Designing a nanobody against an AprI/Inh family metalloprotease inhibitor

The target is an AprI/Inh family metalloprotease inhibitor from an uncultured Sphingomonas sp.

Target sequence, possibly one domain of the protein: MADQSSDLQASLRMAEPSEIAGPRLVIGVNVRCGIRLTLDRIESANGWRVTDSEGCLTTLLPGAIAWRPAPDGIDLAGADGLTVVHFDAEGKGQAPSGAALTLARAE

Starting nanobody, numbered sequentially along the chain: QVQLQESGGGLVQAGGSLRLSCAASGSISSFNFLGWYRQAPGKQRELVAVIYGGFPYYADSVKGRFTISRDNAKNTVYLQMDSLRPEDTAVYYCNAGEYFYSDDSYWGQGTQVTVSS

Computed backbone of the complex, before any changes:
């Protein structure tokens, strides 16, 4: 029988960063912000760099410099490693201001 | 290395409340995830609640009834369980890890929660 560590590891289901990385849109009221979820590690953020090709993310989600897989979704995180916004499996999230946001694949 | 010890389990009637504590033998301030799982007899262990990157996540079955929290000064993670139901009966396990890509997570020995109807 596999030990308890092996079973417990399987119970916390997160996708690998390489399966998630790529271009995304953050969609809010009157804004569609193109970003890229990169594989460039930022240790202090416990995550990977988000690049903001259109320069809009710093206004929309101040402090969000990194991303990481989360249970049931994707988080954007700040330099201190804390989550700025959590996007669920359907891409729904809420800015710290309370504003509704959607994270979508870029096409 | 960190050792985790759960406490606060017991027998409670349906509709009641319990607060579980998970005391760590060292600092938990750098841990990227801190959480609670449970396992009922004959069932697979399931996620109940986790603080991950400072953000709480809850299983659908407990949303609105359970609240996870942490106290870094006391190196303790809590699970406040309200409106308890018989189906919440399980052994509850504390789980903590420094990095979410690592096999370095730590588990407690578990505390029994029994909810009578």
């Amino acid at each position: 029988m596999a030990d308890q560590s092996s079973d417990l590891q399987a119970s916390l289901r997160m996708a690998e960063p390489s399966e998630i990385a790529g271009p995304r849109l953050v969609i809010g009221v009157n804004v569609r912000c193109g970003i890229r979820l990169t594989l460039d590690r930022i240790e202090s953020a416990n995550g990977w760099r988000v690049t903001d090709s259109e320069g809009c993310l710093t206004t929309l989600l101040p402090g969000a410099i990194a991303w990481r897989p989360a249970p049931d979704g994707i988080d954007l995180a700040g330099a201190d490693g804390l989550t700025v916004v959590h996007f669920d499996a359907e891409g729904k999230g809420q800015a710290p201001s309370g504003a509704a946001l959607t994270l979508a694949r870029a096409e | 290395q960190v050792q985790l010890q759960e406490s606060g389990g017991g027998l409670v009637q349906a509709g009641g409340s319990l607060r579980l504590s998970c005391a760590a033998s060292g600092s938990i301030s750098s841990f990227n995830f801190l959480g609670w799982y449970r396992q009922a007899p004959g069932k697979q262990r399931e996620l109940v609640a986790v603080i991950y990157g400072g953000f709480p996540y809850y299983a659908d079955s407990v949303k609105g009834r359970f609240t996870i929290s942490r106290d870094n000064a006391k190196n303790t993670v809590y699970l406040q369980m309200d409106s308890l139901r018989p189906e919440d009966t399980a052994v509850y396990y504390c789980n903590a890890g420094e990095y979410f890509y690592s096999d370095d997570s730590y588990w407690g020995q578990g505390t029994q929660v029994t909810v009578s109807s």

Nothing here has been measured: every structure and every effect on binding comes from a prediction model.

1. What does Y52W + F55R, in CDR2, do to the starting design? Result: the design ranks better, and both swaps are kept. The model cannot place the starting nanobody reliably, but now finds a binding position. Binder W52 lies against target M14, R68 and A70 and hydrogen bonds to the backbone of P69, while binder R55 rests on target H86. Because the swaps arrive together, neither can be credited alone.

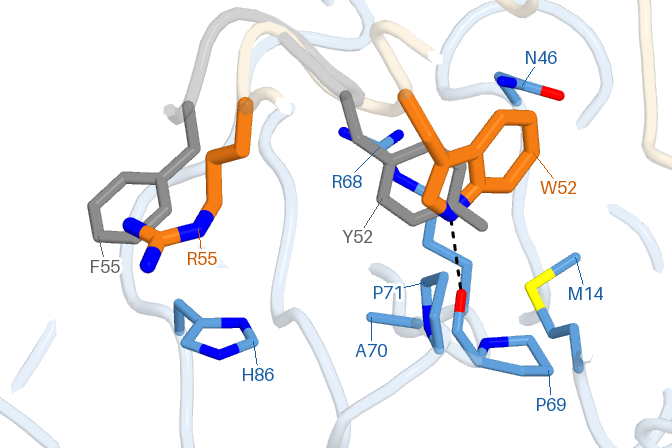
Y52W + F55R with target M14, R68, P69, A70 and H86; in the close-ups, old side chains are gray, new ones orange and target residues blue. Throughout, dashed lines are the polar contacts of just the one model drawn; only those that persist from model to model count as bonds in the text.

2. How does R55I compare with the best design so far? Result: it is predicted to bind far worse and is dropped. Binder R55 leans on target H86, whereas with isoleucine the nanobody has no dependable placement. That modest contact hardly explains so large an effect, though arginine's length or charge may matter.

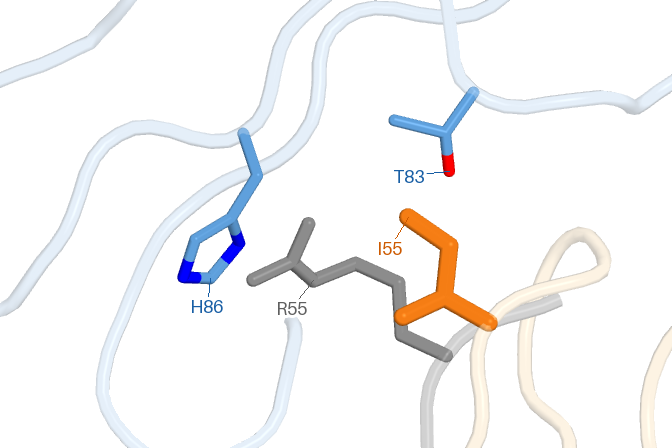
R55I with target T83 and H86.

3. What follows from Y99F, in CDR3? Result: the swap is predicted to be harmless but brings no gain, so Y99 stays. The nanobody repositions, and binder residue 99 leaves target M14 to graze E43 and N46. The binder's F100 backbone bonds to target N46, and its Y101 reaches target P17 and the A15 backbone, but its W52 loses target R68. These changes may roughly cancel.

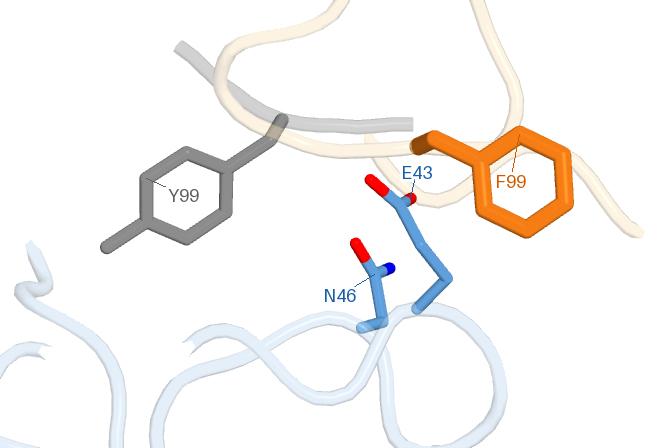
Y99F with target E43 and N46, the old binder overlaid on the new pose.

4. What is the effect of G53W, in CDR2? Result: predicted affinity increases, and the swap is kept. Binder G53 only brushes target R68 and T83, while tryptophan spreads over N46, R68 and G81, probably covering surface that glycine leaves bare. As the nanobody resettles, binder R55 forms a salt bridge with target D75, binder Y99 meets target N46, and binder Y101 bonds to the target's A15 backbone. Binder W52 gives up target R68.

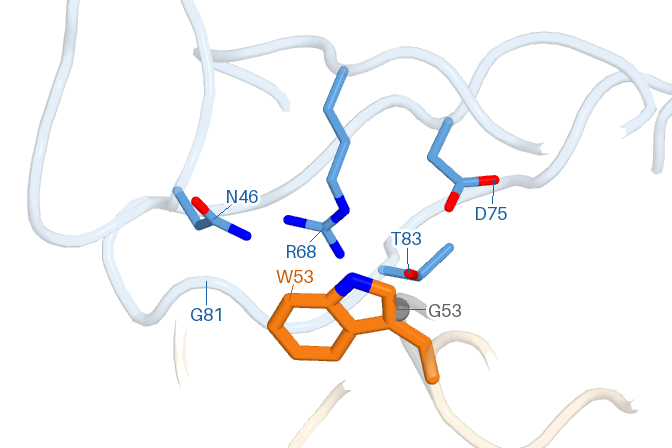
G53W with target N46, R68, D75, G81 and T83.

5. How does the design fare with Y57W, also in CDR2? Result: it is strongly disfavored by the calculation, and Y57 stays. Both rings touch target P71 and D72, but only tyrosine hydrogen bonds to D72. The nanobody moves and binder D60 loses its hold on target S11, although binder R55 gains a salt bridge to target D72. The missing hydroxyl and the added bulk are plausible causes.

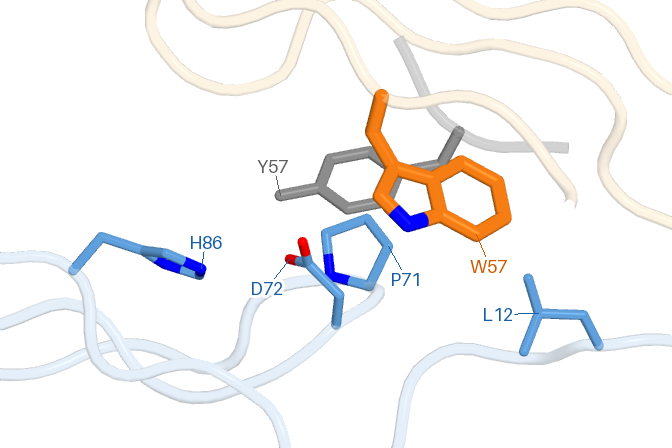
Y57W with target L12, P71, D72 and H86.

6. What about Y57Q? Result: this design ranks worse and is set aside. Binder Q57 still touches target D72, but lacks tyrosine's hydrogen bond to it and its contact with P71. Binder V50 picks up target P71 and binder W53 reaches target L82, apparently without making up the loss. Being polar does not seem sufficient at position 57.

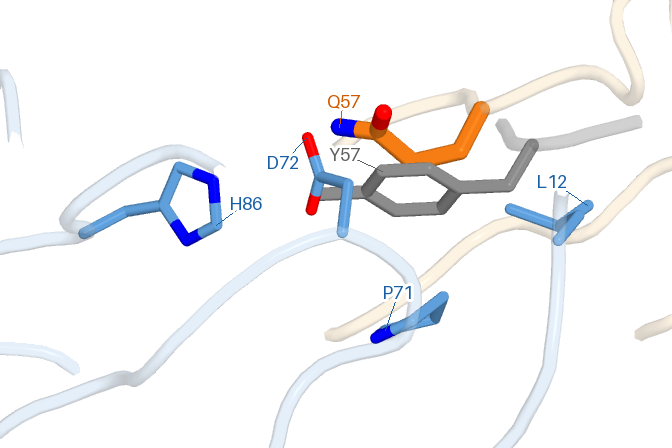
Y57Q with target L12, P71, D72 and H86.

7. What happens with W52V? Result: predicted affinity decreases sharply, so W52 remains. The binder's tryptophan covers target M14, A70 and P71, while valine reaches only M14 and P71. In the rearranged complex, binder W53 gains target A70 and the P69 backbone but leaves G81, binder N32 bonds to target N46, and binder D60 parts from target S11. A broad ring probably seats this loop in a way valine cannot.

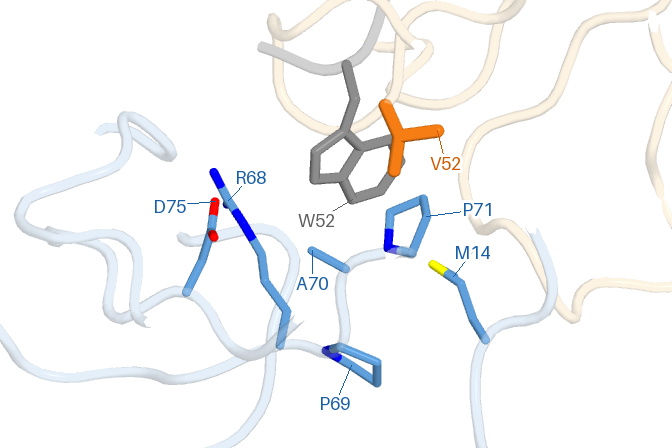
W52V with target M14, R68, P69, A70, P71 and D75.

8. What does Y99F do now that the binder carries W53? Result: it is predicted to be helpful, and joins the best design so far. Binder Y99 touches only target N46, whereas phenylalanine also reaches R41 and W48. Binder W53 trades its packing against target G81 for a hydrogen bond to that residue's backbone. Without the hydroxyl, the ring may settle more closely against the target. The same swap made no difference in design 3, so its value depends on the surrounding residues.

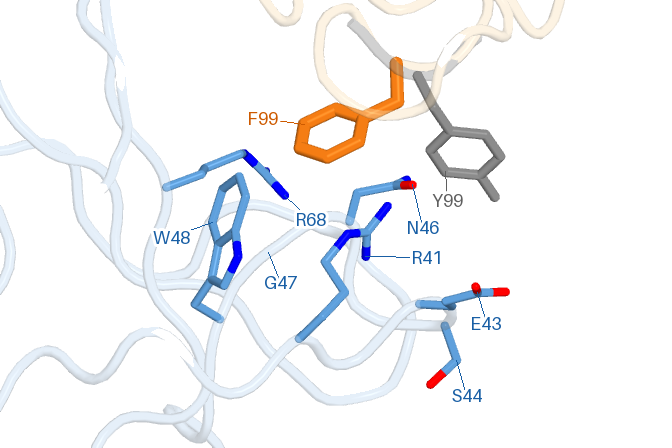
Y99F with target R41, N46, W48 and R68.

9. How is V50F, in CDR2, judged? Result: the design ranks far worse, and the swap is discarded. Binder V50 sits against target L12, but with phenylalanine the model finds no reliable arrangement of the two proteins. Both side chains are hydrophobic, so the likely problem is too little room for a ring.

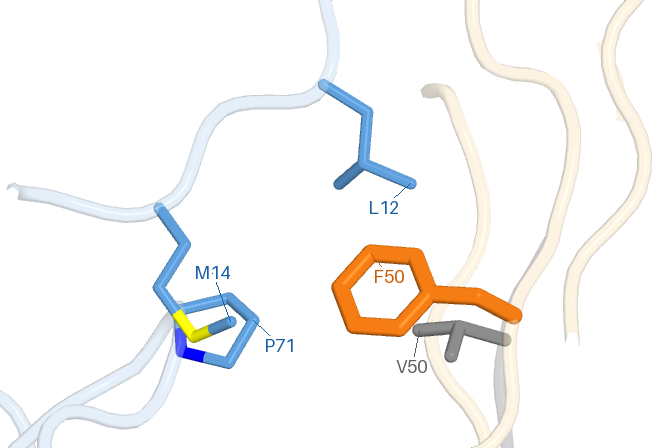
V50F with target L12, M14 and P71.

10. What comes of Y57T? Result: the design is predicted to bind better, and T57 is carried forward. The binder's threonine keeps the hydrogen bond to target D72 and exchanges P71 for L12. Binder V50 gains target P71, binder W53 gains target L82, and binder R55 forms a salt bridge with target D72. Each of those side gains also appears with glutamine or tryptophan at 57, which fare badly. The likelier advantage is a compact side chain that fits beside target L12 and still offers D72 a hydroxyl.

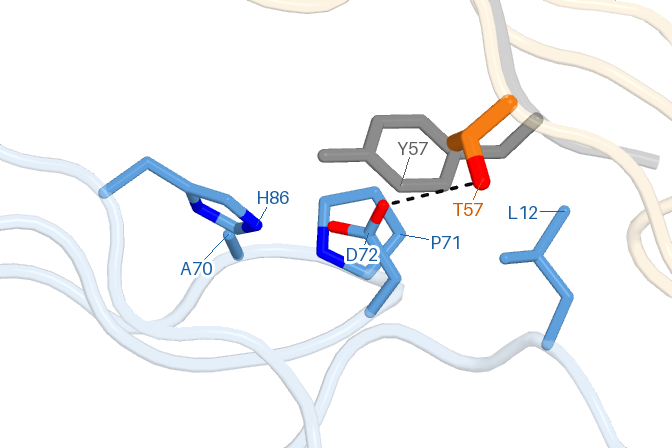
Y57T with target L12, P71 and D72.

11. Where does W52Y + W53G, restoring two starting residues, leave the design? Result: it ranks worse, and both tryptophans stay. Binder Y52 still covers target M14, A70 and P71, bonding to the P69 backbone in place of D75. Binder G53 makes no lasting contact, giving up target N46, R68, G81 and L82. Binder L47 also loses target M14, and binder T57 its bond to target D72. The emptied site at 53 is a plausible cause, in line with design 4, but this pair does not separate the swaps.

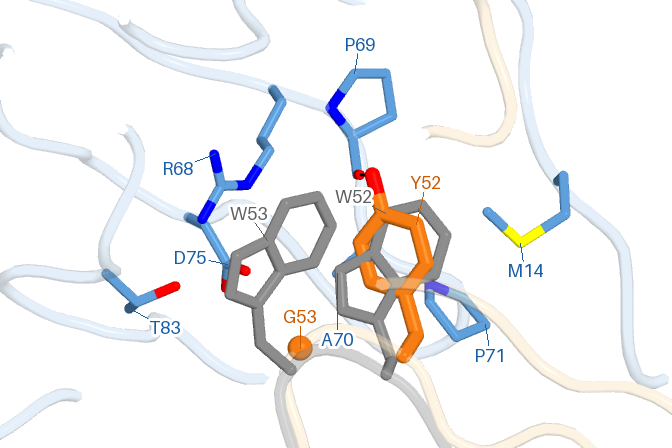
W52Y + W53G with target M14, R68, P69, A70, P71 and D75.

12. What does W53Y + F99N do? Result: predicted affinity is about unchanged, and the pair is not adopted. Binder Y53 retains only target R68. Binder N99 hydrogen bonds to target N46 but lacks phenylalanine's contacts with R41, W48 and R68. Binder Y101 turns from target A15 and P17 toward R68 and the P69 backbone. The new hydrogen bonds may offset the lost packing, though neither swap can be judged alone.

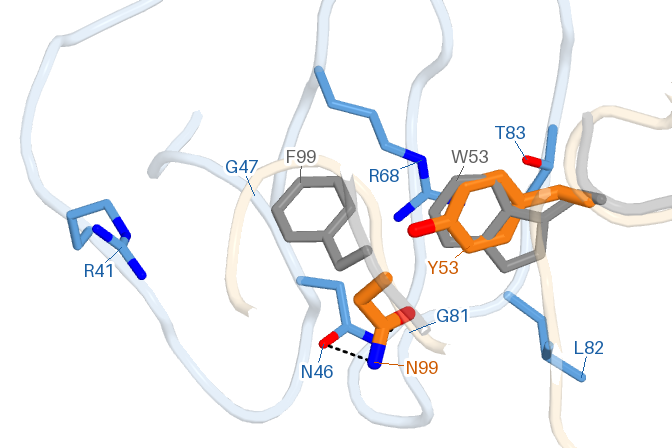
W53Y + F99N with target R41, N46, R68, G81 and L82.

13. And W53Q, on its own? Result: the calculation strongly disfavors it, so W53 is retained. The binder's glutamine bonds to target T83 but abandons N46, R68, G81 and L82. Losses spread further: binder L47 leaves target M14, binder F99 leaves target R41, and binder T57 no longer bonds to target D72. An aromatic face seems to suit this site, although the contacts do not explain why the drop exceeds that of the glycine-bearing design 11.

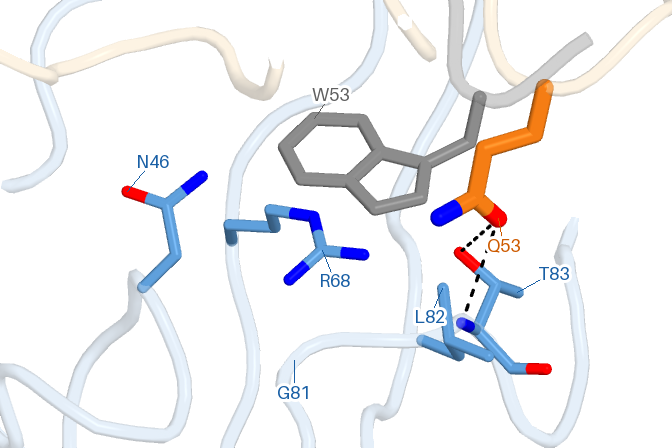
W53Q with target N46, R68, G81, L82 and T83.

14. How does Y101L, in CDR3, perform? Result: the swap is predicted to be very harmful and is rejected. Binder Y101 nestles among target M14, A15, P17, W48 and P69 and hydrogen bonds to the A15 backbone. Leucine keeps only target W48, and contacts made by binder L47, W53 and F99 fall away too. Hydrophobicity alone seems unable to replace tyrosine's reach and hydrogen bond.

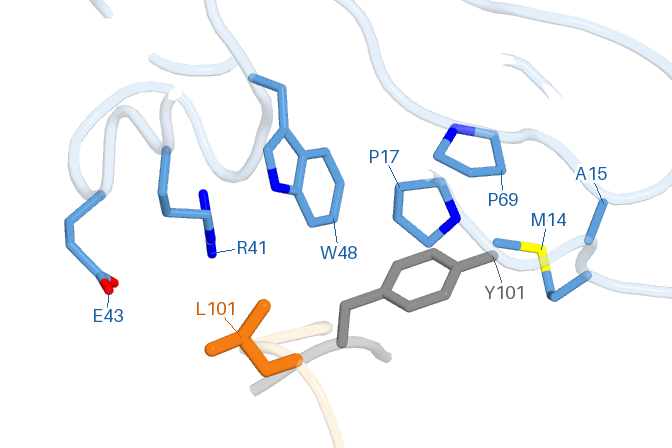
Y101L with target M14, A15, P17, W48 and P69.

15. What is the outcome of Y101E? Result: this design is predicted to bind far worse, and Y101 stays. The binder's glutamate leaves the tyrosine site altogether and hydrogen bonds to target N46. The nanobody reorients, with binder F99 gaining target M14 and binder W53 losing target L82. A charged carboxylate is probably a poor match for the largely nonpolar surface that tyrosine covers.

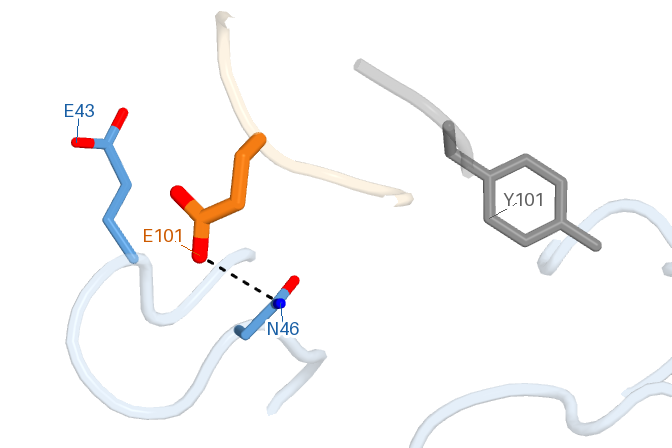
Y101E with target E43 and N46, the old binder overlaid on the new pose.

16. What does R55L do to the best design so far? Result: predicted affinity decreases steeply, and the swap is dropped. Binder R55 now forms a salt bridge with target D72 and both touches and hydrogen bonds to H86. With leucine, the model cannot settle on a complex. Like isoleucine, leucine has a side chain that can supply neither the charge nor the hydrogen bond.

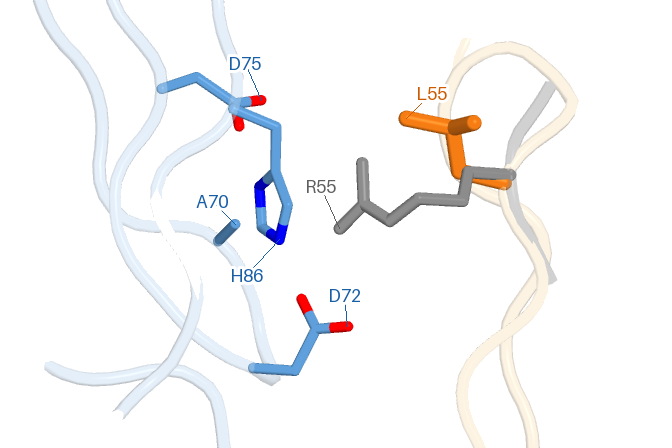
R55L with target A70, D72, D75 and H86, the variant overlaid on the earlier design's pose.

17. How does W52V fare with F99 and T57 in the binder? Result: it ranks far worse, and W52 is kept. The binder's tryptophan spans target M14, A70 and P71 and hydrogen bonds to D75. With valine, no trustworthy placement remains. The swaps adopted since design 7 do not appear to relieve the need for a large ring here.

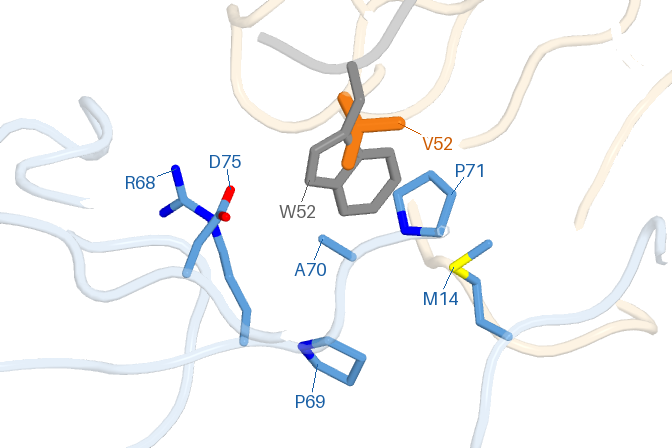
W52V with target M14, A70, P71 and D75.

18. What about V50F in this same background? Result: it is heavily disfavored by the calculation, so V50 stays. Binder V50 now rests against target P71, and phenylalanine again leaves the complex poorly defined. Shrinking nearby binder residue 57 from tyrosine to threonine has apparently not made room for a ring.

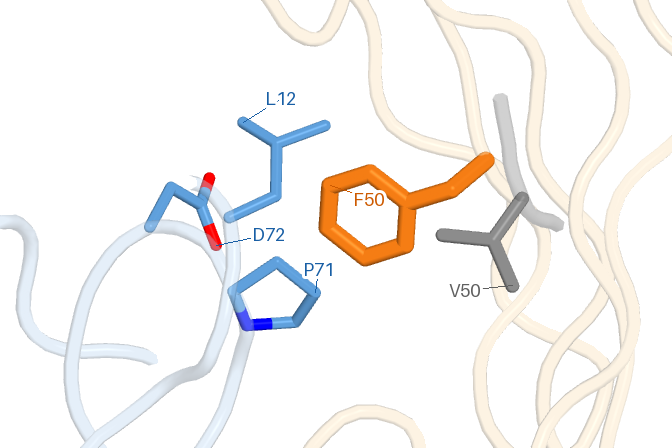
V50F with target L12, P71 and D72.

19. What is the effect of R55N? Result: the swap is predicted to be very harmful and is not taken up. Binder R55 engages target D72 and H86, but with asparagine the nanobody has no convincing position. Asparagine can hydrogen bond, yet it is short and neutral. Together with isoleucine and leucine, it suggests that the site calls for arginine's length, its positive charge, or both.

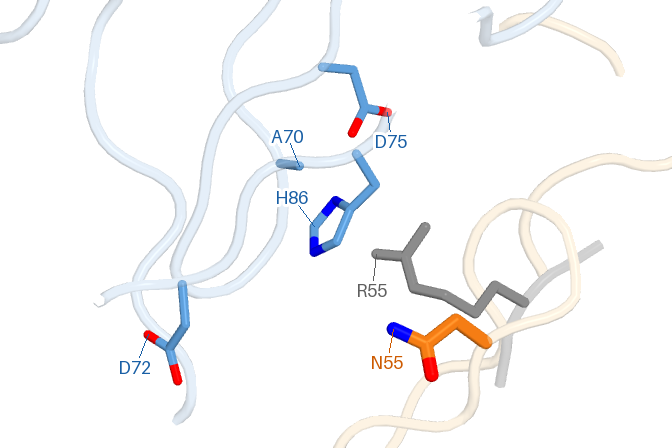
R55N with target A70, D72, D75 and H86.

The best overall is design 10, which carries Y52W + G53W + F55R + Y57T + Y99F. It ranks far better than the start, and its interface is modelled with confidence.

Final sequence: QVQLQESGGGLVQAGGSLRLSCAASGSISSFNFLGWYRQAPGKQRELVAVIWWGRPTYADSVKGRFTISRDNAKNTVYLQMDSLRPEDTAVYYCNAGEFFYSDDSYWGQGTQVTVSS

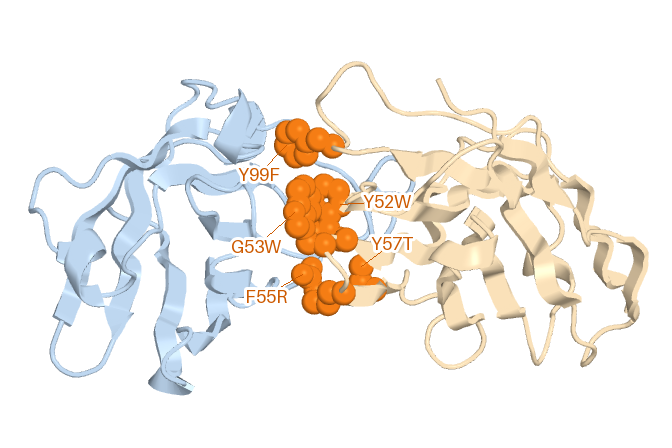
The whole final complex, with the target in pale blue, the binder in pale orange and the side chains that differ from the start as orange spheres.

Against this target, the predictions favor broad aromatic side chains from CDR2 and CDR3. Binder W52 covers target M14, A70 and P71, binder W53 covers target N46, R68 and L82, and binder Y101 fills the site formed by target M14, A15, P17, W48 and P69. Each also makes a hydrogen bond. Phenylalanine suits binder position 99, beside target R41 and W48, though asparagine is tolerated when paired with binder Y53.

Around target D72, the predictions favor a long, positively charged arginine at binder position 55 and a hydroxyl at 57, with threonine preferred to tyrosine. Position 50 does best with the compact valine. Binder L47, D60 and F100 add contacts around target S11, L12 and M14, but no swap tests them.

The predictions argue against added bulk at binder position 50, tryptophan or glutamine at 57, shorter neutral side chains at 55, and giving up the rings at 52, 53 or 101.